Mutating a minibinder against a Flavobacteriales four helix bundle protein

The target is a four helix bundle protein from Flavobacteriales, or possibly one domain of it.

Target sequence: MHNCKELTIWLDSFEIAKVVYDYSAHIPQKEDYGLISQMRRCSVSVPSNIAEGASRSSDKNFCRFLEIVLGSSFELQTQIELSQELFKIEYAMIDELYLKLTKNQKMIRSLINKLRL

Starting binder sequence: SESEKTKKELIEAAKDASPEAQKLAKELLKVDPKEAEKKSLKATFEAKDPDDKQAFFLMALALSLADKPNTKKDAKKDAIQMLKQIAKNQ

Predicted starting complex, target first:
Amino acid sequence: MHNCKELTIWLDSFEIAKVVYDYSAHIPQKEDYGLISQMRRCSVSVPSNIAEGASRSSDKNFCRFLEIVLGSSFELQTQIELSQELFKIEYAMIDELYLKLTKNQKMIRSLINKLRL
Amino acid sequence: SESEKTKKELIEAAKDASPEAQKLAKELLKVDPKEAEKKSLKATFEAKDPDDKQAFFLMALALSLADKPNTKKDAKKDAIQMLKQIAKNQ
Repeated sequence: MHNCKELTIWLDSFEIAKVVYDYSAHIPQKEDYGLISQMRRCSVSVPSNIAEGASRSSDKNFCRFLEIVLGSSFELQTQIELSQELFKIEYAMIDELYLKLTKNQKMIRSLINKLRL
Repeated sequence: SESEKTKKELIEAAKDASPEAQKLAKELLKVDPKEAEKKSLKATFEAKDPDDKQAFFLMALALSLADKPNTKKDAKKDAIQMLKQIAKNQ
């Protein structure tokens, strides 16, 4: 199970983590152990679970990990949205970050659907 | 450069990590920073131990952040600190 799609969603999730670490540095420092920490943990969890699921021999197990990934990705998106609303952070790449997240979520969902067939 | 400094910082950060993480950090010194990032990403995808995956990912992340000239608030430093924390929890 080493096709281009699973590598692509994994590489995209790494790019998302890079942007999240940069974005979260703009959140007020008082959130170091709150939103900043939570957001960064979620962003690392996504590629970690994709890689773990891709190492499994069965499509059923891979799908289970991909469902966990989707949950973490939606949690991350919510945390970004919350931080935007609470702190009015001006971040030039915010629209690009949201596009990366939604594209990644759609590709993961598409892979789940394909693997269940 | 900041990227070359980061490679050396990864050695120290990983000193209490698994033998595989320590080995990777040493191997990253032997290649330029761009190749070091790619090598660490590949190792992340291929690793079987979840702690190793996370450590290798953080190495790649720190290298990538060091290469960004406008990175603020020590984002690279925080990635290295998280690597140290994972290493101590093993």

All structures and binding outcomes here are computational predictions, not measured results.

The first variant combines L41K, in the binder's third helix, with K68E, in the loop after its fourth. The modelled interaction gets much stronger, and this becomes the running best. The start has no reliable placement on the target, but now K41 lies against the target's W10 and F14, and E68 forms a salt bridge with the target's K18. Lysine's hydrocarbon stem can cover aromatic rings, and glutamate complements a positive charge, but the two contributions cannot be separated.

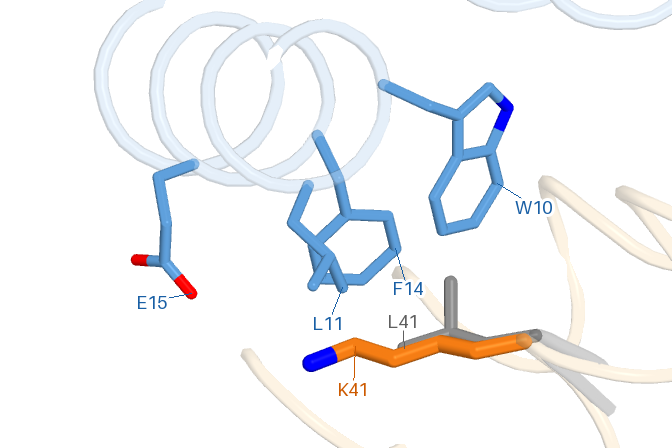
L41K near the target's W10 and F14, with the old side chain gray, the new one orange and target residues blue. These views use one predicted model apiece and draw its polar contacts as dashes; the text follows the consensus of the predictions, so the two can differ.

T71K, in the same binder loop, is predicted to weaken binding greatly and is dropped. Threonine and lysine both touch the target's D22, so the contacts do not explain the loss. Despite their opposite charges, the lysine and aspartate form no salt bridge.

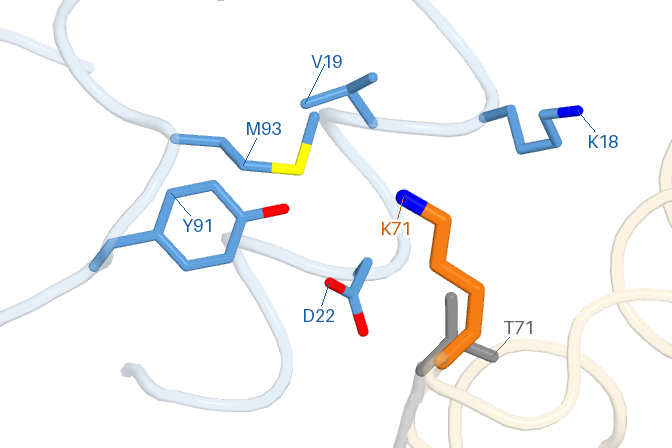
T71K with the target's K18, V19 and D22.

With M82E in its fifth helix, the binder is more likely to bind, by the model, and the mutation joins the running best. Both side chains only graze the target's Y21. That leaves the gain unexplained, though glutamate may suit a partly exposed position better than hydrophobic methionine.

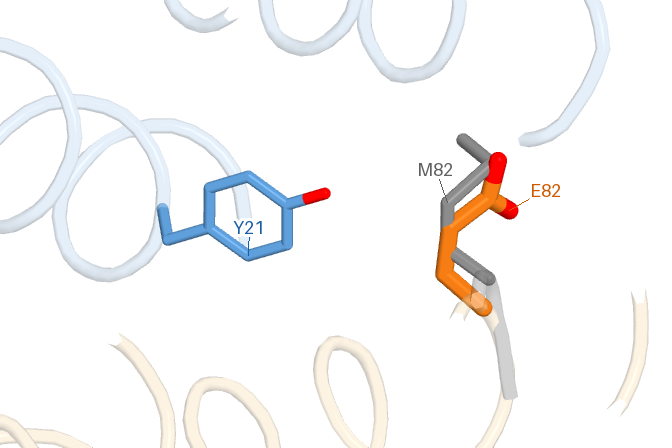
M82E beside the target's Y21.

L65F, in the fourth helix, comes out behind in the prediction and is not kept. The ring extends leucine's contact with the target's K18 to Y21 and D22. However, the binder's T71 leaves D22, its K72 loses a backbone hydrogen bond to that residue, and its F57 leaves the target's W10. The added bulk seems to disturb more than its new contacts repay.

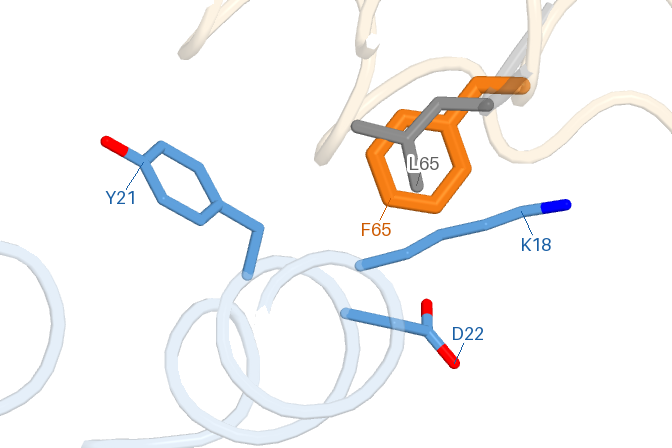
L65F among the target's K18, Y21 and D22.

The next variant pairs L65D with K72A. Predicted binding is far weaker, and both are discarded. The model can no longer place the binder with confidence. Aspartate replaces a leucine that rests on the target's K18, while alanine shortens a loop residue that touches the target's A25 and H26. Either loss of nonpolar surface could be responsible.

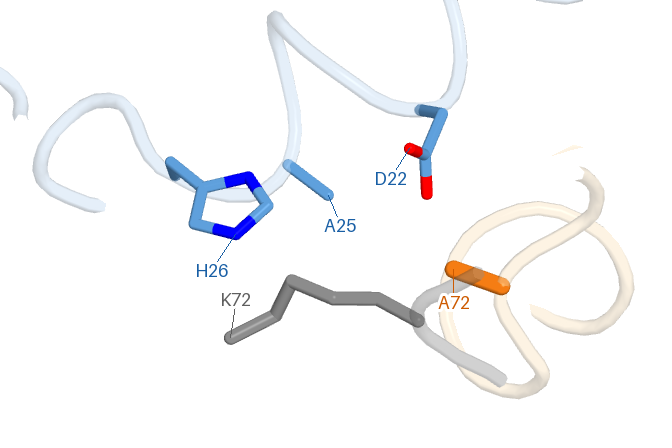
K72A near the target's D22, A25 and H26.

T71V leaves the prediction about level, so threonine stays. Valine has nearly the same branched shape and keeps the contact with the target's D22, which suggests the hydroxyl matters little.

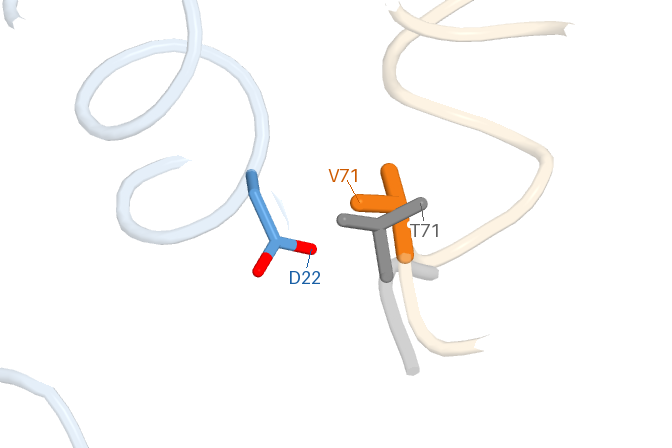
T71V beside the target's D22.

F57M and L61M together, both in the fourth helix, make the modelled interaction much weaker, and neither is retained. F57 spans the target's W10, F14, A17, V44 and P47, whereas M57 keeps only F14 and P47. M61 still meets the target's F14 and K18 but trades Y21 for A17. Flexible methionines may fill this largely hydrophobic surface less snugly, though the pair does not reveal which one is costly.

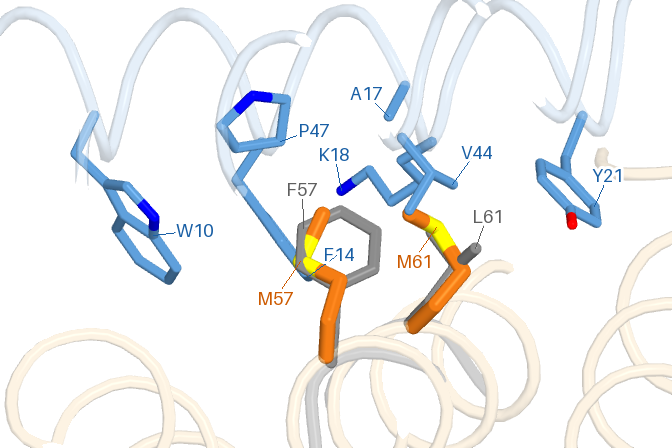
F57M and L61M with the target's W10, F14, Y21 and P47.

T71R falls far behind in the prediction and is set aside. Arginine hardly reaches the target's D22, and the neighbouring binder residue K72 loses its backbone hydrogen bond to D22 and its contacts with the target's A25 and H26. Taken with T71K and T71V, this suggests the loop suits a compact residue better than a long, positive one.

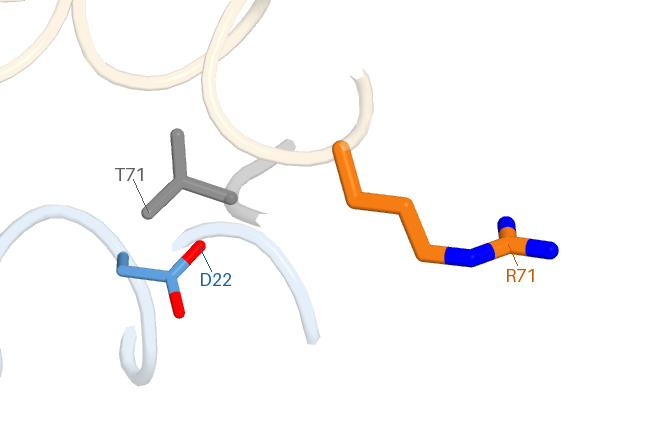
T71R beside the target's D22.

E68R makes little difference to predicted binding, and the running best keeps glutamate. The salt bridge to the target's K18 gives way to a close approach of like charges, while arginine reaches the target's M93 and the binder's E82 gains a hydrogen bond to the target's Y21. These gains may offset the loss, but the salt bridge appears dispensable.

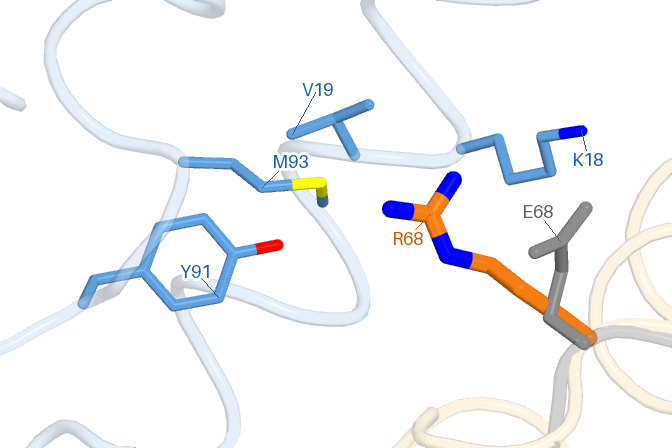
E68R with the target's K18 and M93.

F57M alone is about as likely to bind as the running best, by the model, and is not adopted. Methionine retains the target's W10, F14 and P47 while giving up A17 and V44. The earlier double mutation's large loss therefore probably comes from L61M, or from having both methionines at once.

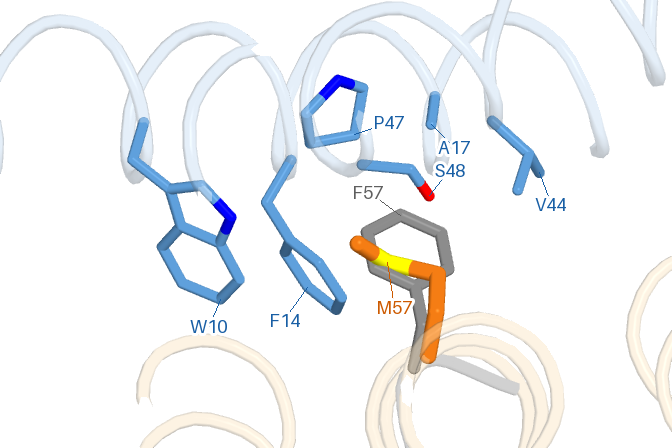
F57M among the target's W10, F14, V44 and P47.

For A60L, in the fourth helix, the modelled interaction gets much weaker, so alanine remains. Both residues touch the target's F14, but with leucine present the binder's K41 shifts from F14 to the target's L11, and E68 no longer rests against the target's K18. There seems to be too little room for the larger side chain.

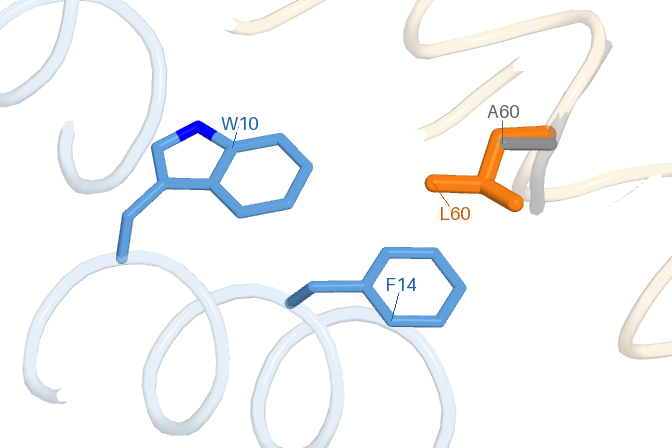
A60L near the target's W10 and F14.

D74E with A79D, both in the fifth helix, is predicted to weaken binding sharply and goes no further. No dependable binding arrangement emerges. In the running best, D74 only brushes the target's A25, while A79 sits against the target's Y21. Putting a charge against that ring looks the likelier cause, but neither mutation is tested alone.

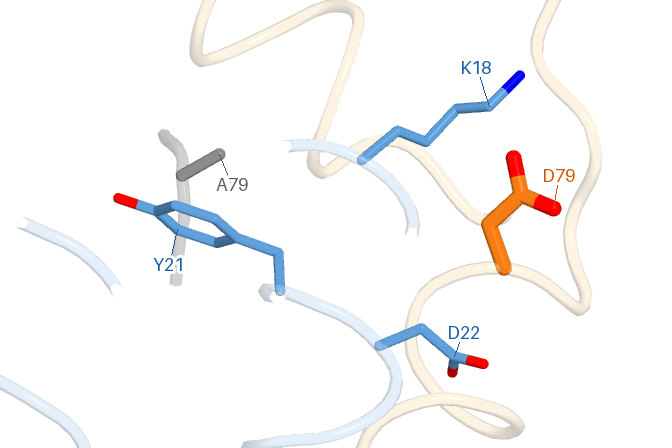
A79D, laid onto the earlier design's pose, near the target's K18, Y21 and D22.

S64Y, in the fourth helix, makes the binder far less likely to bind, by the model, and is rejected. Serine fits against the target's F14 and hydrogen bonds to its K18, whereas the tyrosine variant finds no convincing position on the target. The ring is probably too large for this space.

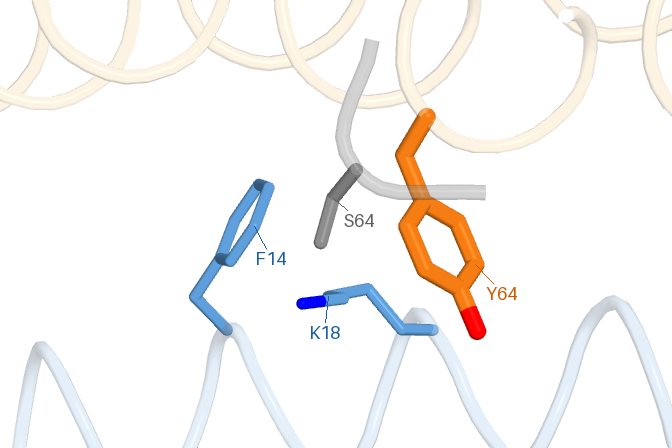
S64Y with the target's F14 and K18.

A60R comes out far behind in the prediction and is also left out. Alanine's close contact with the target's F14 gives way to an uncertain placement of the whole binder. Since hydrophobic leucine and charged arginine both fare badly here, size is the likely common problem.

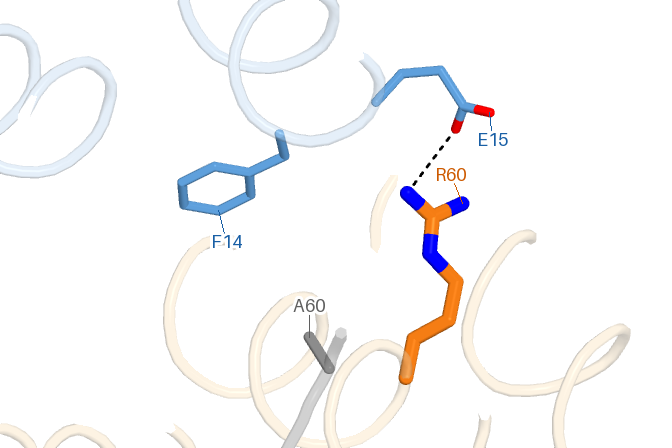
A60R near the target's F14 and E15.

The following variant has T44M in the third helix and A79Y in the fifth. Modelled binding weakens greatly, and the running best is unchanged. Methionine extends threonine's contact with the target's W10 to F14 and P47, and tyrosine stays on the target's Y21. Meanwhile, the binder's S64 loses both F14 and its hydrogen bond to the target's K18, and F57 loses W10. One or both larger residues may prop the fourth helix away from the target.

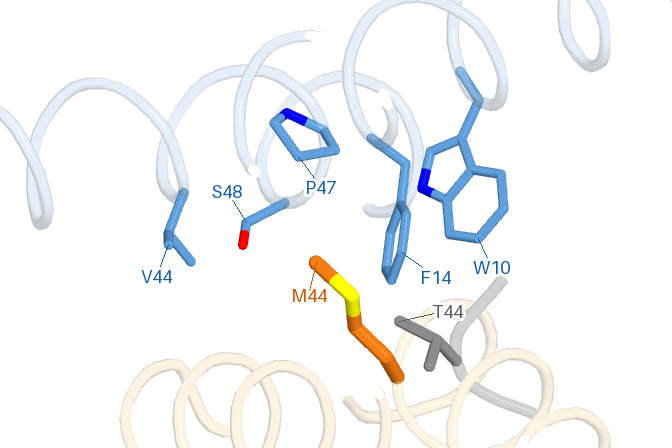
T44M among the target's W10, F14 and P47.

F57V is predicted to strengthen binding and is carried into the running best. Valine keeps only the target's V44 and P47, but new contacts appear elsewhere: the binder's K53 meets the target's E52, L58 meets V44, and D78 meets Y21. A compact hydrophobic residue may let the helices settle more closely than either phenylalanine or methionine allows.

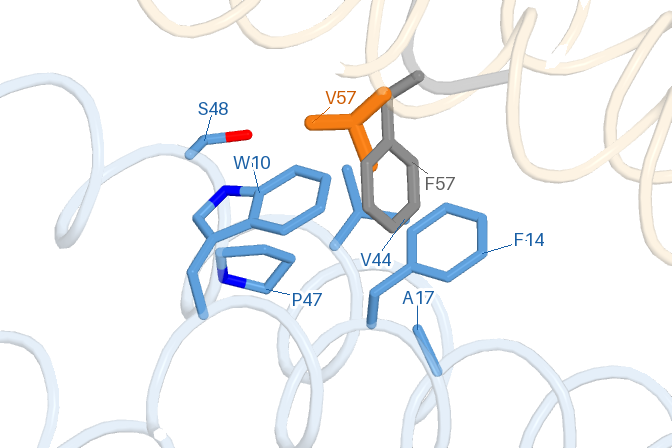
F57V with the target's W10, F14, V44 and P47.

With F45L, in the third helix, the modelled interaction is essentially unchanged, and phenylalanine stays. Leucine holds on to the target's W10 but not A51. The binder's K53 gains a salt bridge with the target's E52, while D78 leaves the target's Y21. An aromatic ring does not seem necessary here.

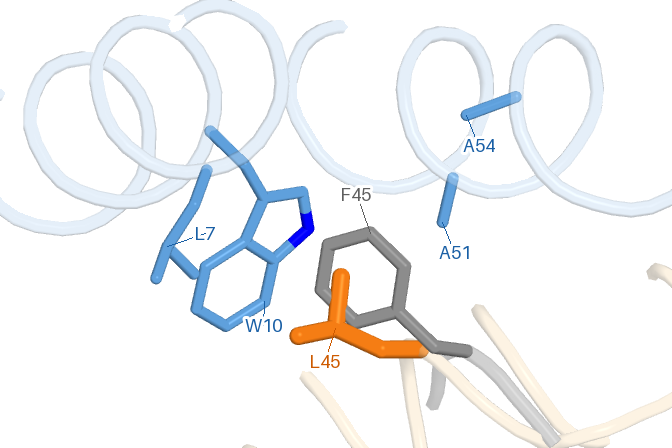
F45L near the target's W10 and A51.

F45K is predicted to weaken binding and is not taken up. Lysine touches the target's W10 and M1 and loses A51, with the same changes at the binder's K53 and D78 as in the leucine variant. The difference therefore probably lies in the side chain itself, with this spot preferring a hydrophobic group to a charged one.

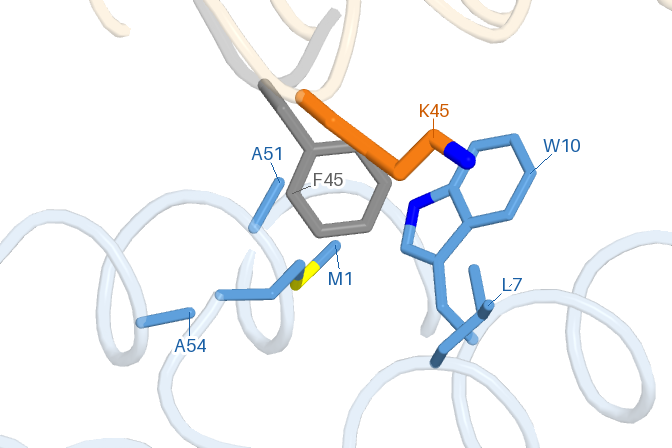
F45K with the target's M1, W10 and A51.

L61I comes out roughly even in the prediction, so leucine is retained. Isoleucine keeps the target's F14 and Y21 and exchanges K18 for A17, with some rearrangement of the surrounding contacts. Either branched hydrophobic residue appears to fit between these aromatic rings.

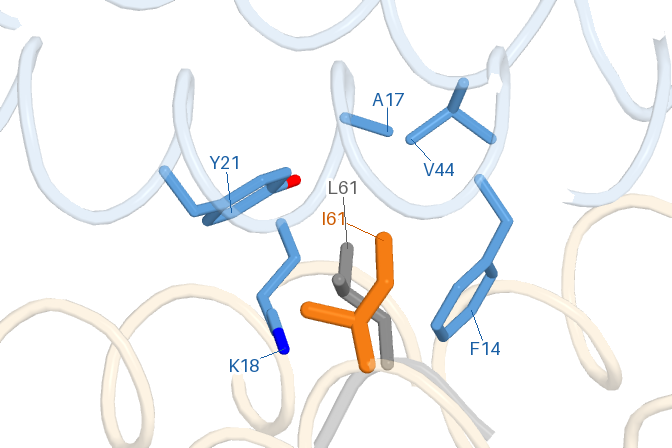
L61I among the target's F14, A17, K18 and Y21.

The best design overall carries L41K, F57V, K68E and M82E. It is far more likely to bind than the start, by the model, and its interface is predicted with confidence.

Final binder sequence: SESEKTKKELIEAAKDASPEAQKLAKELLKVDPKEAEKKSKKATFEAKDPDDKQAFVLMALALSLADEPNTKKDAKKDAIQELKQIAKNQ

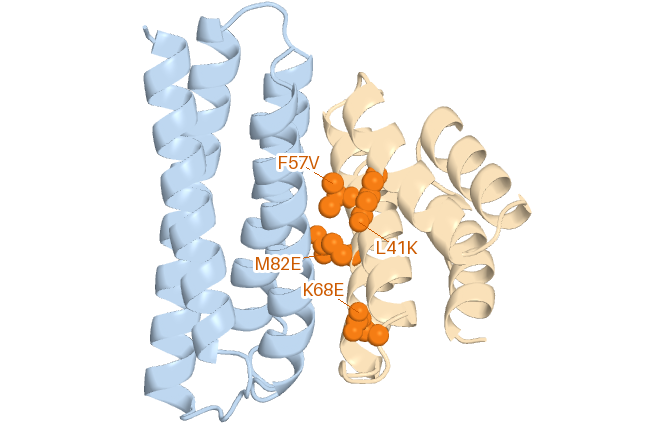
The final complex, with the target pale blue, the binder pale orange and side chains that differ from the start as orange spheres.

The predictions favor a binder that covers the target's W10, F14, Y21, V44 and P47 with modestly sized side chains. In the binder's fourth helix, that means valine at 57, leucine or isoleucine at 61, leucine at 65, and small residues at 60 and 64, where alanine and serine lie against the target's F14. In the third helix, K41 and T44 meet the target's W10, alongside a hydrophobic phenylalanine or leucine at 45.

In the binder's loop, the model favors threonine or valine at 71, with the backbone of K72 hydrogen bonded to the target's D22. The fifth helix sets A75 and A79 against the target's Y21. In the final model, the binder's D78 and E82 form salt bridges with the target's R40 and R41 respectively, so acidic residues suit that edge. The binder's E68 pairs with the target's K18, although arginine is tolerated there.

The predictions disfavor bulk at binder positions 60, 64 and 65, long positive side chains at 71, and lysine at 45. Changes at 44, 72, 74 and 79 also warrant caution, though they are tested only in pairs. On this surface, a residue that lets its neighbours sit well tends to be favored over one that simply touches more of the target.